# Designing a minibinder against AllS

AllS is a helix-turn-helix transcriptional activator from Pseudomonadota. The site addressed by this 90-residue minibinder spanned several strands, their neighboring loops and a proline-rich stretch near the target's C terminus.

Target sequence: MRDPGLPSLDQLRVFIAVIDHGGFAHAARALHRTQSVISYTIANLEEQLNIELLDRSKRKPVLTEAGKALLADARAVSLKVDGMRARAKAMSSGLEAEVSVVVDVMFSTCKLVRILHAFQKEFPTVSMRLRTEALGAVTQLVMEGTCKIGVSGWMPGTPDTIERQSCGYVTMVPVAAPDHPLAQIRGKIPSAVLREHTQLVLTDRSTLTKGQDFGVMALRDWRLGDLSSKHALLRSGIGWGNMPVEFVQWDLDAGRLVQLDVAEGSSFSFPLYVIRRGDEEPGPATRWLMQQFLDLEHAGHEADTAAHAQPHHAQEAPAHFYRLGNAAQDGPLPPMADAPPELLTTPAAPAPIALRQR

Starting binder: MDLEEIKKEFEELKKKFAKGVVDPYAFEEVFKLLEKFAEGADEELRKKAEEKMKELAPKADAAYYDYDGLGNVKSLLFDVFEELIKEAEK

Predicted structure:
Amino acid sequence: MRDPGLPSLDQLRVFIAVIDHGGFAHAARALHRTQSVISYTIANLEEQLNIELLDRSKRKPVLTEAGKALLADARAVSLKVDGMRARAKAMSSGLEAEVSVVVDVMFSTCKLVRILHAFQKEFPTVSMRLRTEALGAVTQLVMEGTCKIGVSGWMPGTPDTIERQSCGYVTMVPVAAPDHPLAQIRGKIPSAVLREHTQLVLTDRSTLTKGQDFGVMALRDWRLGDLSSKHALLRSGIGWGNMPVEFVQWDLDAGRLVQLDVAEGSSFSFPLYVIRRGDEEPGPATRWLMQQFLDLEHAGHEADTAAHAQPHHAQEAPAHFYRLGNAAQDGPLPPMADAPPELLTTPAAPAPIALRQR
Amino acid sequence: MDLEEIKKEFEELKKKFAKGVVDPYAFEEVFKLLEKFAEGADEELRKKAEEKMKELAPKADAAYYDYDGLGNVKSLLFDVFEELIKEAEK
Repeated sequence: MRDPGLPSLDQLRVFIAVIDHGGFAHAARALHRTQSVISYTIANLEEQLNIELLDRSKRKPVLTEAGKALLADARAVSLKVDGMRARAKAMSSGLEAEVSVVVDVMFSTCKLVRILHAFQKEFPTVSMRLRTEALGAVTQLVMEGTCKIGVSGWMPGTPDTIERQSCGYVTMVPVAAPDHPLAQIRGKIPSAVLREHTQLVLTDRSTLTKGQDFGVMALRDWRLGDLSSKHALLRSGIGWGNMPVEFVQWDLDAGRLVQLDVAEGSSFSFPLYVIRRGDEEPGPATRWLMQQFLDLEHAGHEADTAAHAQPHHAQEAPAHFYRLGNAAQDGPLPPMADAPPELLTTPAAPAPIALRQR
Repeated sequence: MDLEEIKKEFEELKKKFAKGVVDPYAFEEVFKLLEKFAEGADEELRKKAEEKMKELAPKADAAYYDYDGLGNVKSLLFDVFEELIKEAEK
């Protein structure tokens, strides 16, 4: 008995197209072929498999039960071929096998998930290693080469070899539970009164250096190792603290937290930057991912402005999303240079104000 | 000094900061206004203003180093400026 040959990839592609486009004529247009070629291609595939894939007794072709099962197989083969082609292009273009990124815990979980979904679609063959860290630990991982890119705040002593581009900021708001004494003050809260109550502060390590700790406003503070603990303690009424508005918006809407009305303004921005080692060329996937952070932060900045006008965002950002991984908080921060690396699209930080006060 | 002009500019800075948009350059404007205030003050008030600026400048430079620094330094600067303005009105 003769071997009837293997189905061709083109036959499977045509079969998928007839289904996806809703008929032979539509598939013919999508594939730039005649309808007779499409029909002939399907008929040959059915003959090679000795099975009927389409029921042609109706005005539109309909999948048989065998056709439904073999369509799933055809799609799986097509995905595998697409993966092989992407991997071959990657090898010829220097595409990374893995992209490593570290993101500050204050970066929006919603934005991060959106970026990573787009990354998976664009680079299905590239593995992702994601870390979430606080403050200088982000910069440290990039300096060490453990992660190729980071999303970081402005960190002291960052070497000239680290490139930095502004990618927006996080809006921070002071909050407390509704039964906290500060939440019961009518009118604007004087800063002096605010300082008399325990402040809950997220810190990762070396903000314990002496004296002039700028992360602490209050006379007493509790220093916490993660954002989830800070959030839970705020909701319990133990103290007050500054939180990303996105993390607490559901609590604010539900009245589980209250934004405090501080006399000199209630909110401020924590700026964020995409960072990388300037002494290395990023591969194509890393460059693409960097651009997504830059593009989405600009779009997200516009969306954050629109969100202040929207009443219905509470359903899209459940509190558990802010718990993206912080599994490794390793190693101390290295000493950092006073001057940041020059970035093509981001101005350098200004000269220290203290030097000008002499 | 034109204290009313300085108070007007200070109110505009407070409105800018109340919008929640603070960048690495934000405190420069506050210090420039404090310098303007100090230049127009009598010797005793000028000396006090310059002492406060010297004390607060390193805090302002470090404000970007943690999550709470921008908000806390903002509050300190504005409290000091309010106190200085009150002393100028005496």

All structures and binding changes here were computed, and none was checked by experiment. Each trial altered the reference, meaning the best binder so far.

## The Asp104 pocket and the proline-rich stretch

Trial 1 combined Y25G, D61E, Y67R and N72A. Binder Tyr67 had hydrogen-bonded to target Asp104 amid Met106, Leu135, Leu202 and Phe270. The binder's Tyr25, Asp61 and Asn72 had touched target Pro350, Ile353 and Met217, respectively. The set was predicted to impair binding severely, and no reliable pose emerged. Arginine may have suited the largely hydrophobic pocket poorly, but its effect was not isolated.

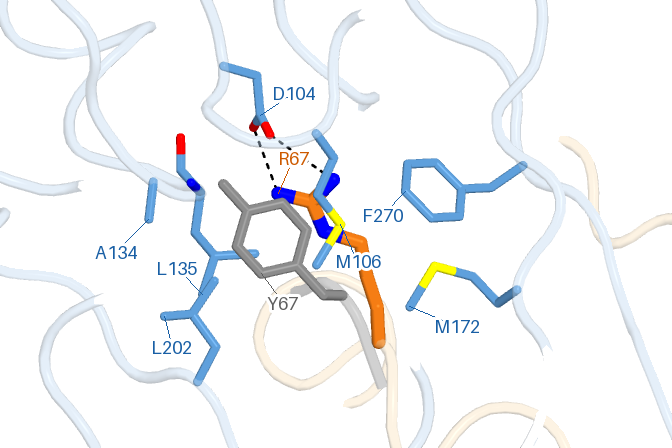
Y67R near target Asp104, Leu135 and Phe270, with the old side chain gray, the new one orange and target residues blue. In every panel, a dashed line is a polar contact in that particular model; the discussion ignores those that don't recur across predictions.

Trial 2 paired P24Y with S75N. Binder Pro24 had rested on target Pro350, while Ser75 grazed target Ser191 and Met217. The pair was predicted to impair binding. The placement became uncertain, possibly because tyrosine disrupted the compact fit between prolines.

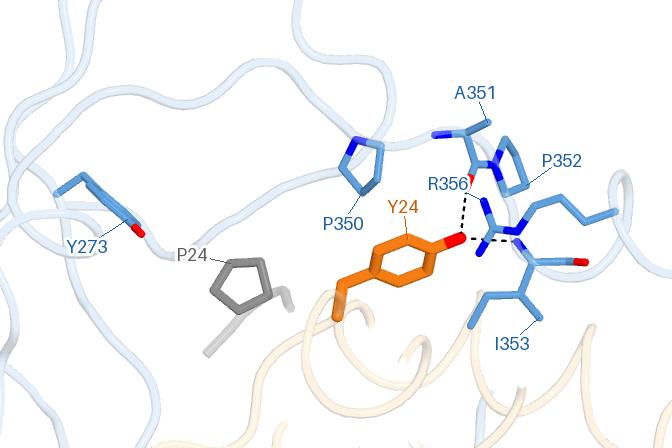
P24Y beside target Pro350 and Ile353.

## The loop around Glu264

Trial 3 made K74R alone, replacing a lysine hydrogen-bonded to the backbone of target Ser267. It was predicted to improve binding and became the reference. Arginine kept that bond and also reached the backbone of target Glu264 and Gly265, although binder Gly20 lost a backbone bond to target Ser269. The broad guanidinium group probably bridged the loop's carbonyls better than lysine's single amine.

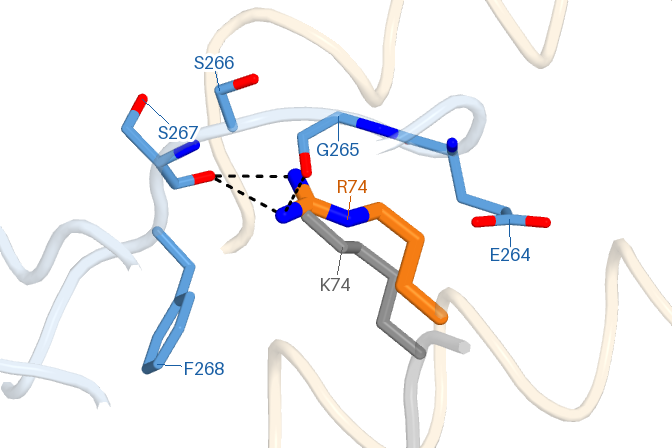
K74R along the target segment from Glu264 to Phe268.

Trial 4 tested A18V and L76F. Binder Ala18 had only brushed this target loop, and Leu76 had skimmed target Arg195. Together they were predicted to impair binding greatly. Phenylalanine settled against target Arg195 and Met217, valine found no lasting partner, and binder Arg74 lost its bond to target Glu264. The added bulk may have disturbed the fit, though these contacts hardly explained so large a loss.

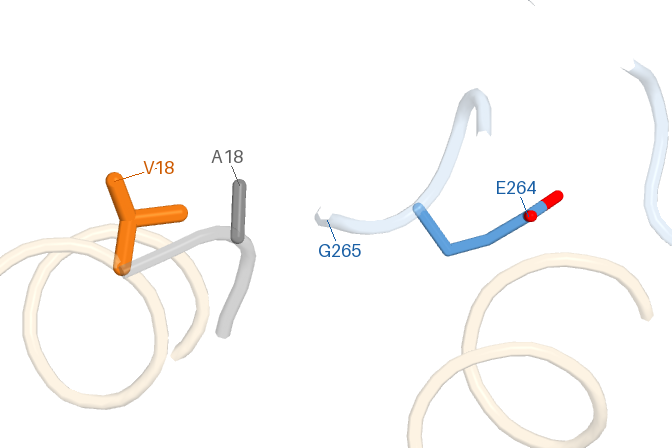
A18V near target Glu264 and Gly265.

Trial 5 introduced V22Q, Y25K, A62L and D79S. The original residues had met target Ser269, Pro350, Phe214 and Arg195, respectively, the last through a salt bridge. Predicted binding was essentially unchanged. In a shifted pose, binder Gln22 hydrogen-bonded to target Ser269 and Leu62 stayed on target Phe214, but the Pro350 contact at position 25 and the salt bridge disappeared. Gains and losses may have cancelled.

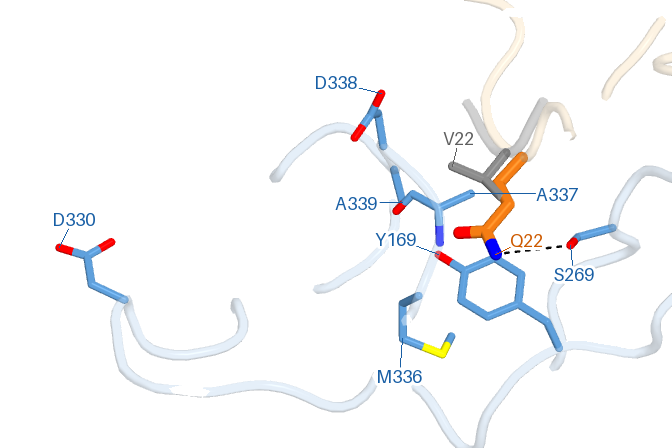
V22Q beside target Ser269.

## Around Phe214 and Ser191

Trial 6 brought together K19Y, G20T, D61I and D68F. Binder Lys19 and Gly20 had lain loosely by target Ser267. Asp61 had hydrogen-bonded to the backbone of target Ile353 and Ala354, and Asp68 to target Asn242. These substitutions were predicted to impair binding sharply, leaving no dependable pose. Hydrophobic side chains could not replace the aspartates' hydrogen bonds, which was one plausible cause.

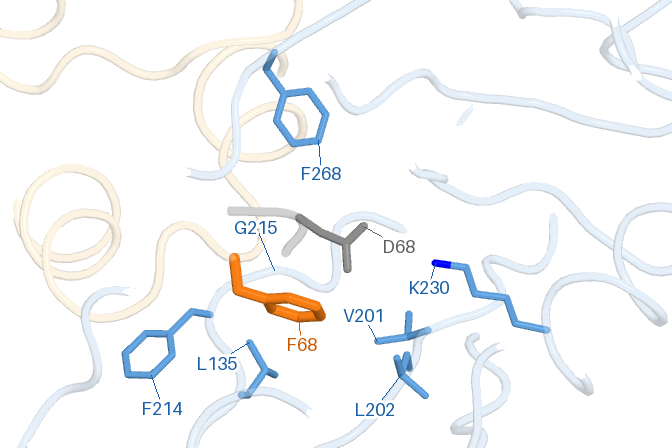
D68F, laid onto the earlier design's pose, near target Val201, Phe214 and Lys230.

Trial 7 changed only binder Asp66, through D66S. The aspartate had touched target Leu135 and Phe214 and bonded to the Gly215 backbone. No appreciable change in binding was predicted. The pose moved and serine retained only the Phe214 contact, suggesting that the carboxylate was dispensable.

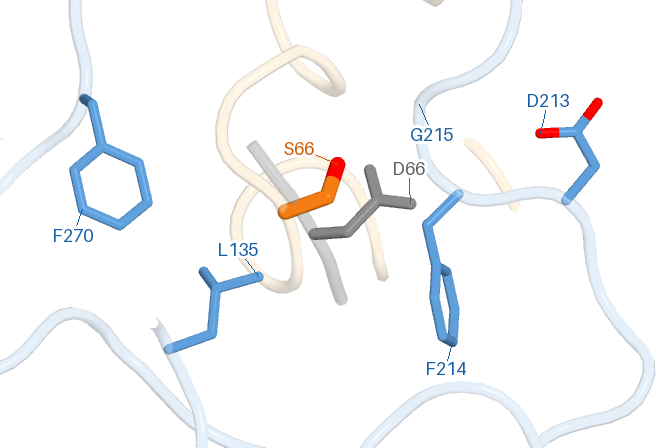
D66S near target Leu135, Phe214 and Gly215.

Trial 8 combined M53I and S75N. Binder Met53 had scarcely reached target Gln357, and Ser75 lay against target Glu264. Predicted binding stayed about level. Isoleucine packed against Gln357 and binder Asn75 added contact with target Ser191, perhaps offset by binder Arg74 losing its Glu264 bond. This tolerance of asparagine pointed toward P24Y as the problem in trial 2, although the reference had since changed.

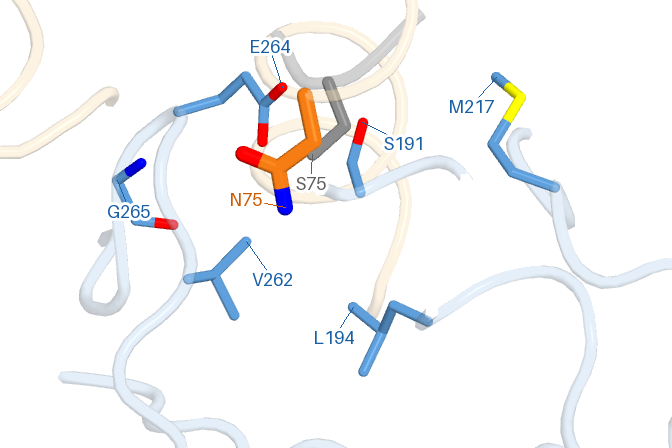
S75N among target Ser191, Glu264 and Gly265.

## The pocket and the C-terminal helix

Trial 9 made E28Q, Y67M, R74H and F78H. Binder Glu28 had formed a salt bridge with target Arg356, Tyr67 had filled the target's Asp104 pocket, and Arg74 and Phe78 had lain against its Glu264 loop. The combination was predicted to impair binding heavily. No credible pose remained. Methionine lacked tyrosine's hydroxyl, glutamine lacked glutamate's charge and histidine lacked arginine's reach, so any of these could have contributed.

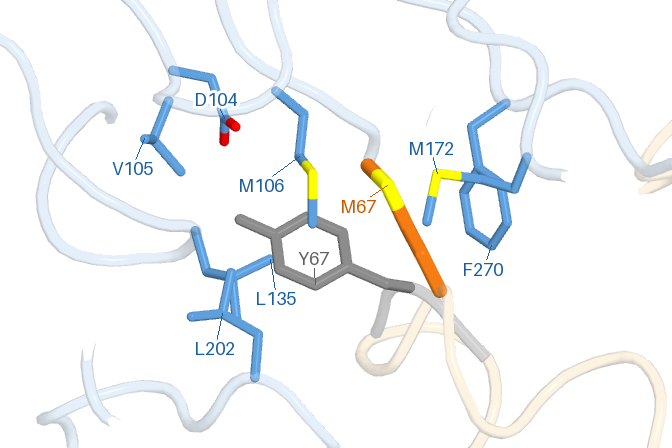
Y67M among target Asp104, Met106 and Phe270.

Trial 10 tested D23N, F31I, M53L and G71T. Binder Phe31 had packed against target Ile353 and Gln357. Asp23 had no stable partner, while Met53 and Gly71 just grazed target Gln357 and Phe268, respectively. The changes were predicted to impair binding markedly, and the pose became unreliable. Losing the aromatic ring or crowding the glycine's space might have been responsible.

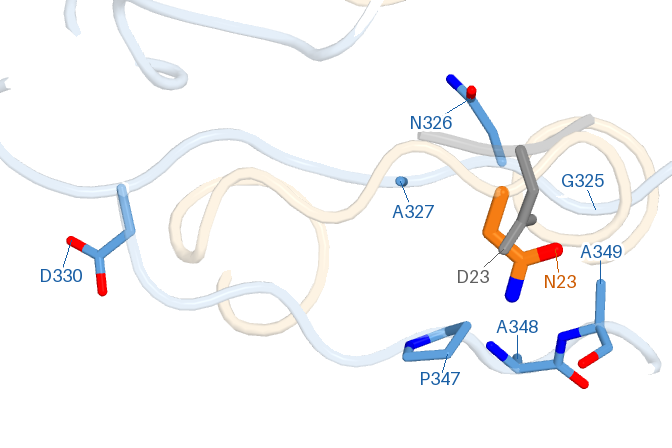
D23N near target Asp330, Pro347 and Ala348.

## Helix 4 of the binder and nearby loops

Trial 11 revisited D66S, which replaced the aspartate beside target Phe214, together with D79E. Binder Asp79 had paired with target Arg195 close to the like-charged Glu264. The pair was predicted to improve binding and was carried forward. Binder Ser66 bonded to the Phe214 backbone, while Glu79 kept the salt bridge and reached the backbone of target Ala192. Because D66S alone had been neutral, glutamate's extra length probably helped, possibly in concert with the serine.

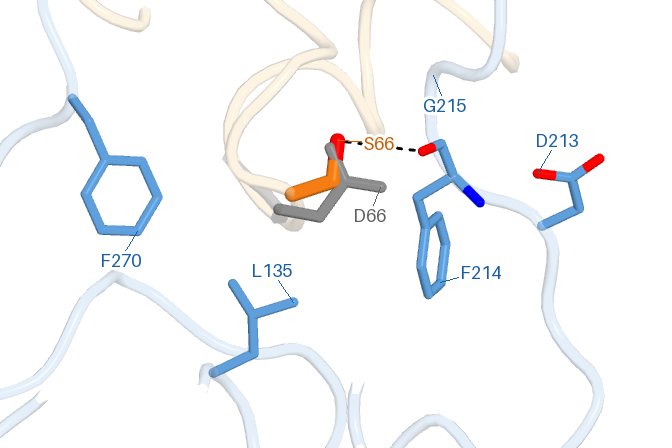
D66S beside target Asp213, Phe214 and Gly215.

Trial 12 introduced G20Q, E50W, S66H and D68M. Binder Gly20 had skirted target Ser267 and Phe268. Glu50 had formed a salt bridge with target Arg358, and Ser66 and Asp68 had hydrogen-bonded to target Phe214 and Asn242, respectively. This set was predicted to impair binding badly, with no trustworthy pose. As in trial 6, Gly20 and Asp68 were both replaced, hinting that at least one mattered.

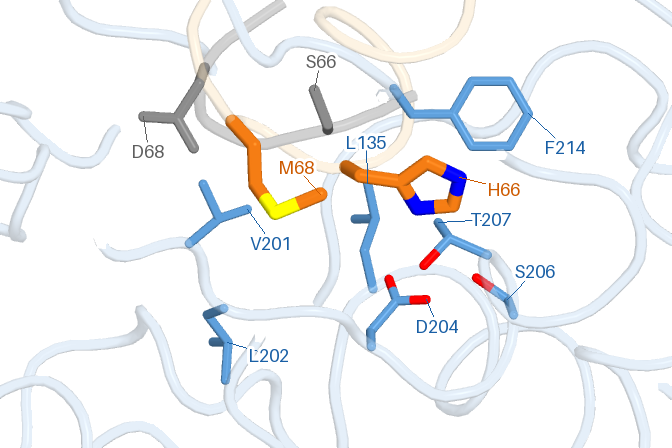
D68M and S66H near target Leu135, Val201 and Phe214.

Trial 13 combined K16R, K19N, S75N and F78L. Binder Lys16 had made no lasting contact, Lys19 had brushed target Ser267, and Ser75 and Phe78 had rested on target Glu264. The four were predicted to improve binding and were kept. As the pose shifted, binder Asn19 bonded to the backbone of target Ser266 and Ser267, and Asn75 to that of Gly265. Binder Leu78 stayed on target Glu264, while Arg16 remained unengaged. The amides likely suited this exposed backbone, though no single substitution could be credited.

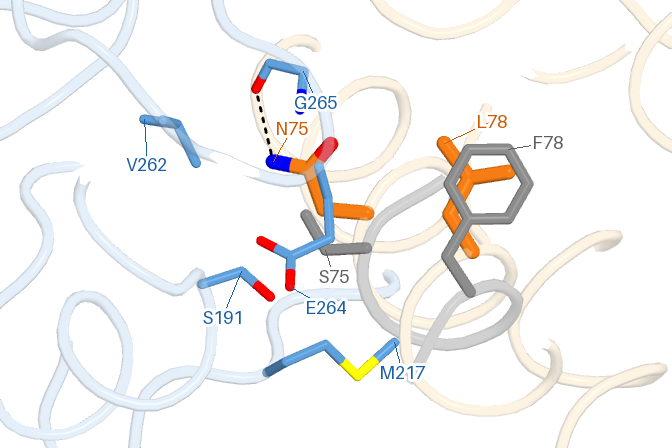
S75N and F78L near target Ser191, Glu264 and Gly265.

## The whole interface

The best design came from trial 13 and carried K16R, K19N, D66S, K74R, S75N, F78L and D79E. It was predicted to bind far better than the start, with a confidently modelled interface.

Final binder: MDLEEIKKEFEELKKRFANGVVDPYAFEEVFKLLEKFAEGADEELRKKAEEKMKELAPKADAAYYSYDGLGNVRNLLLEVFEELIKEAEK

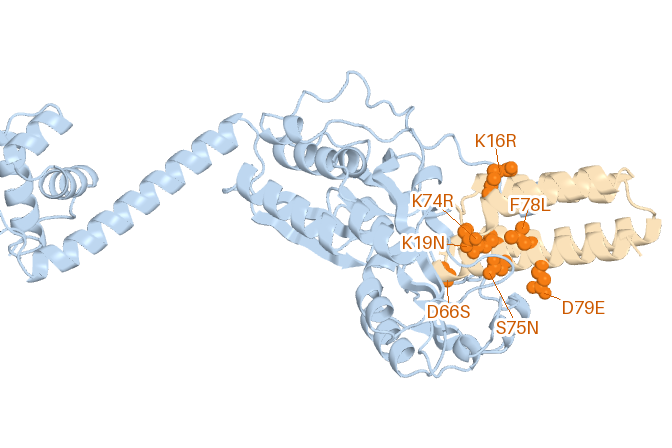
The final complex, with the target pale blue, the binder pale orange and side chains that differ from the start as orange spheres.

The predictions favored hydrogen-bond donors facing the target backbone from Glu264 to Ser267: arginine at binder position 74 most clearly, and probably asparagine at 19 and 75. They also favored glutamate at 79 opposite target Arg195, with a small serine at 66.

They supported keeping binder Tyr67 in the target's Asp104 pocket and Asp68 by target Lys230 and Asn242. Along the target's C-terminal stretch, they supported binder Pro24 on Pro350, Phe31 and Asp61 at Ile353, and Glu28 against Arg356. This evidence came only from combined substitutions, as did the warnings against adding bulk at binder positions 18, 20, 24, 71 and 76 or making the interface carboxylates hydrophobic.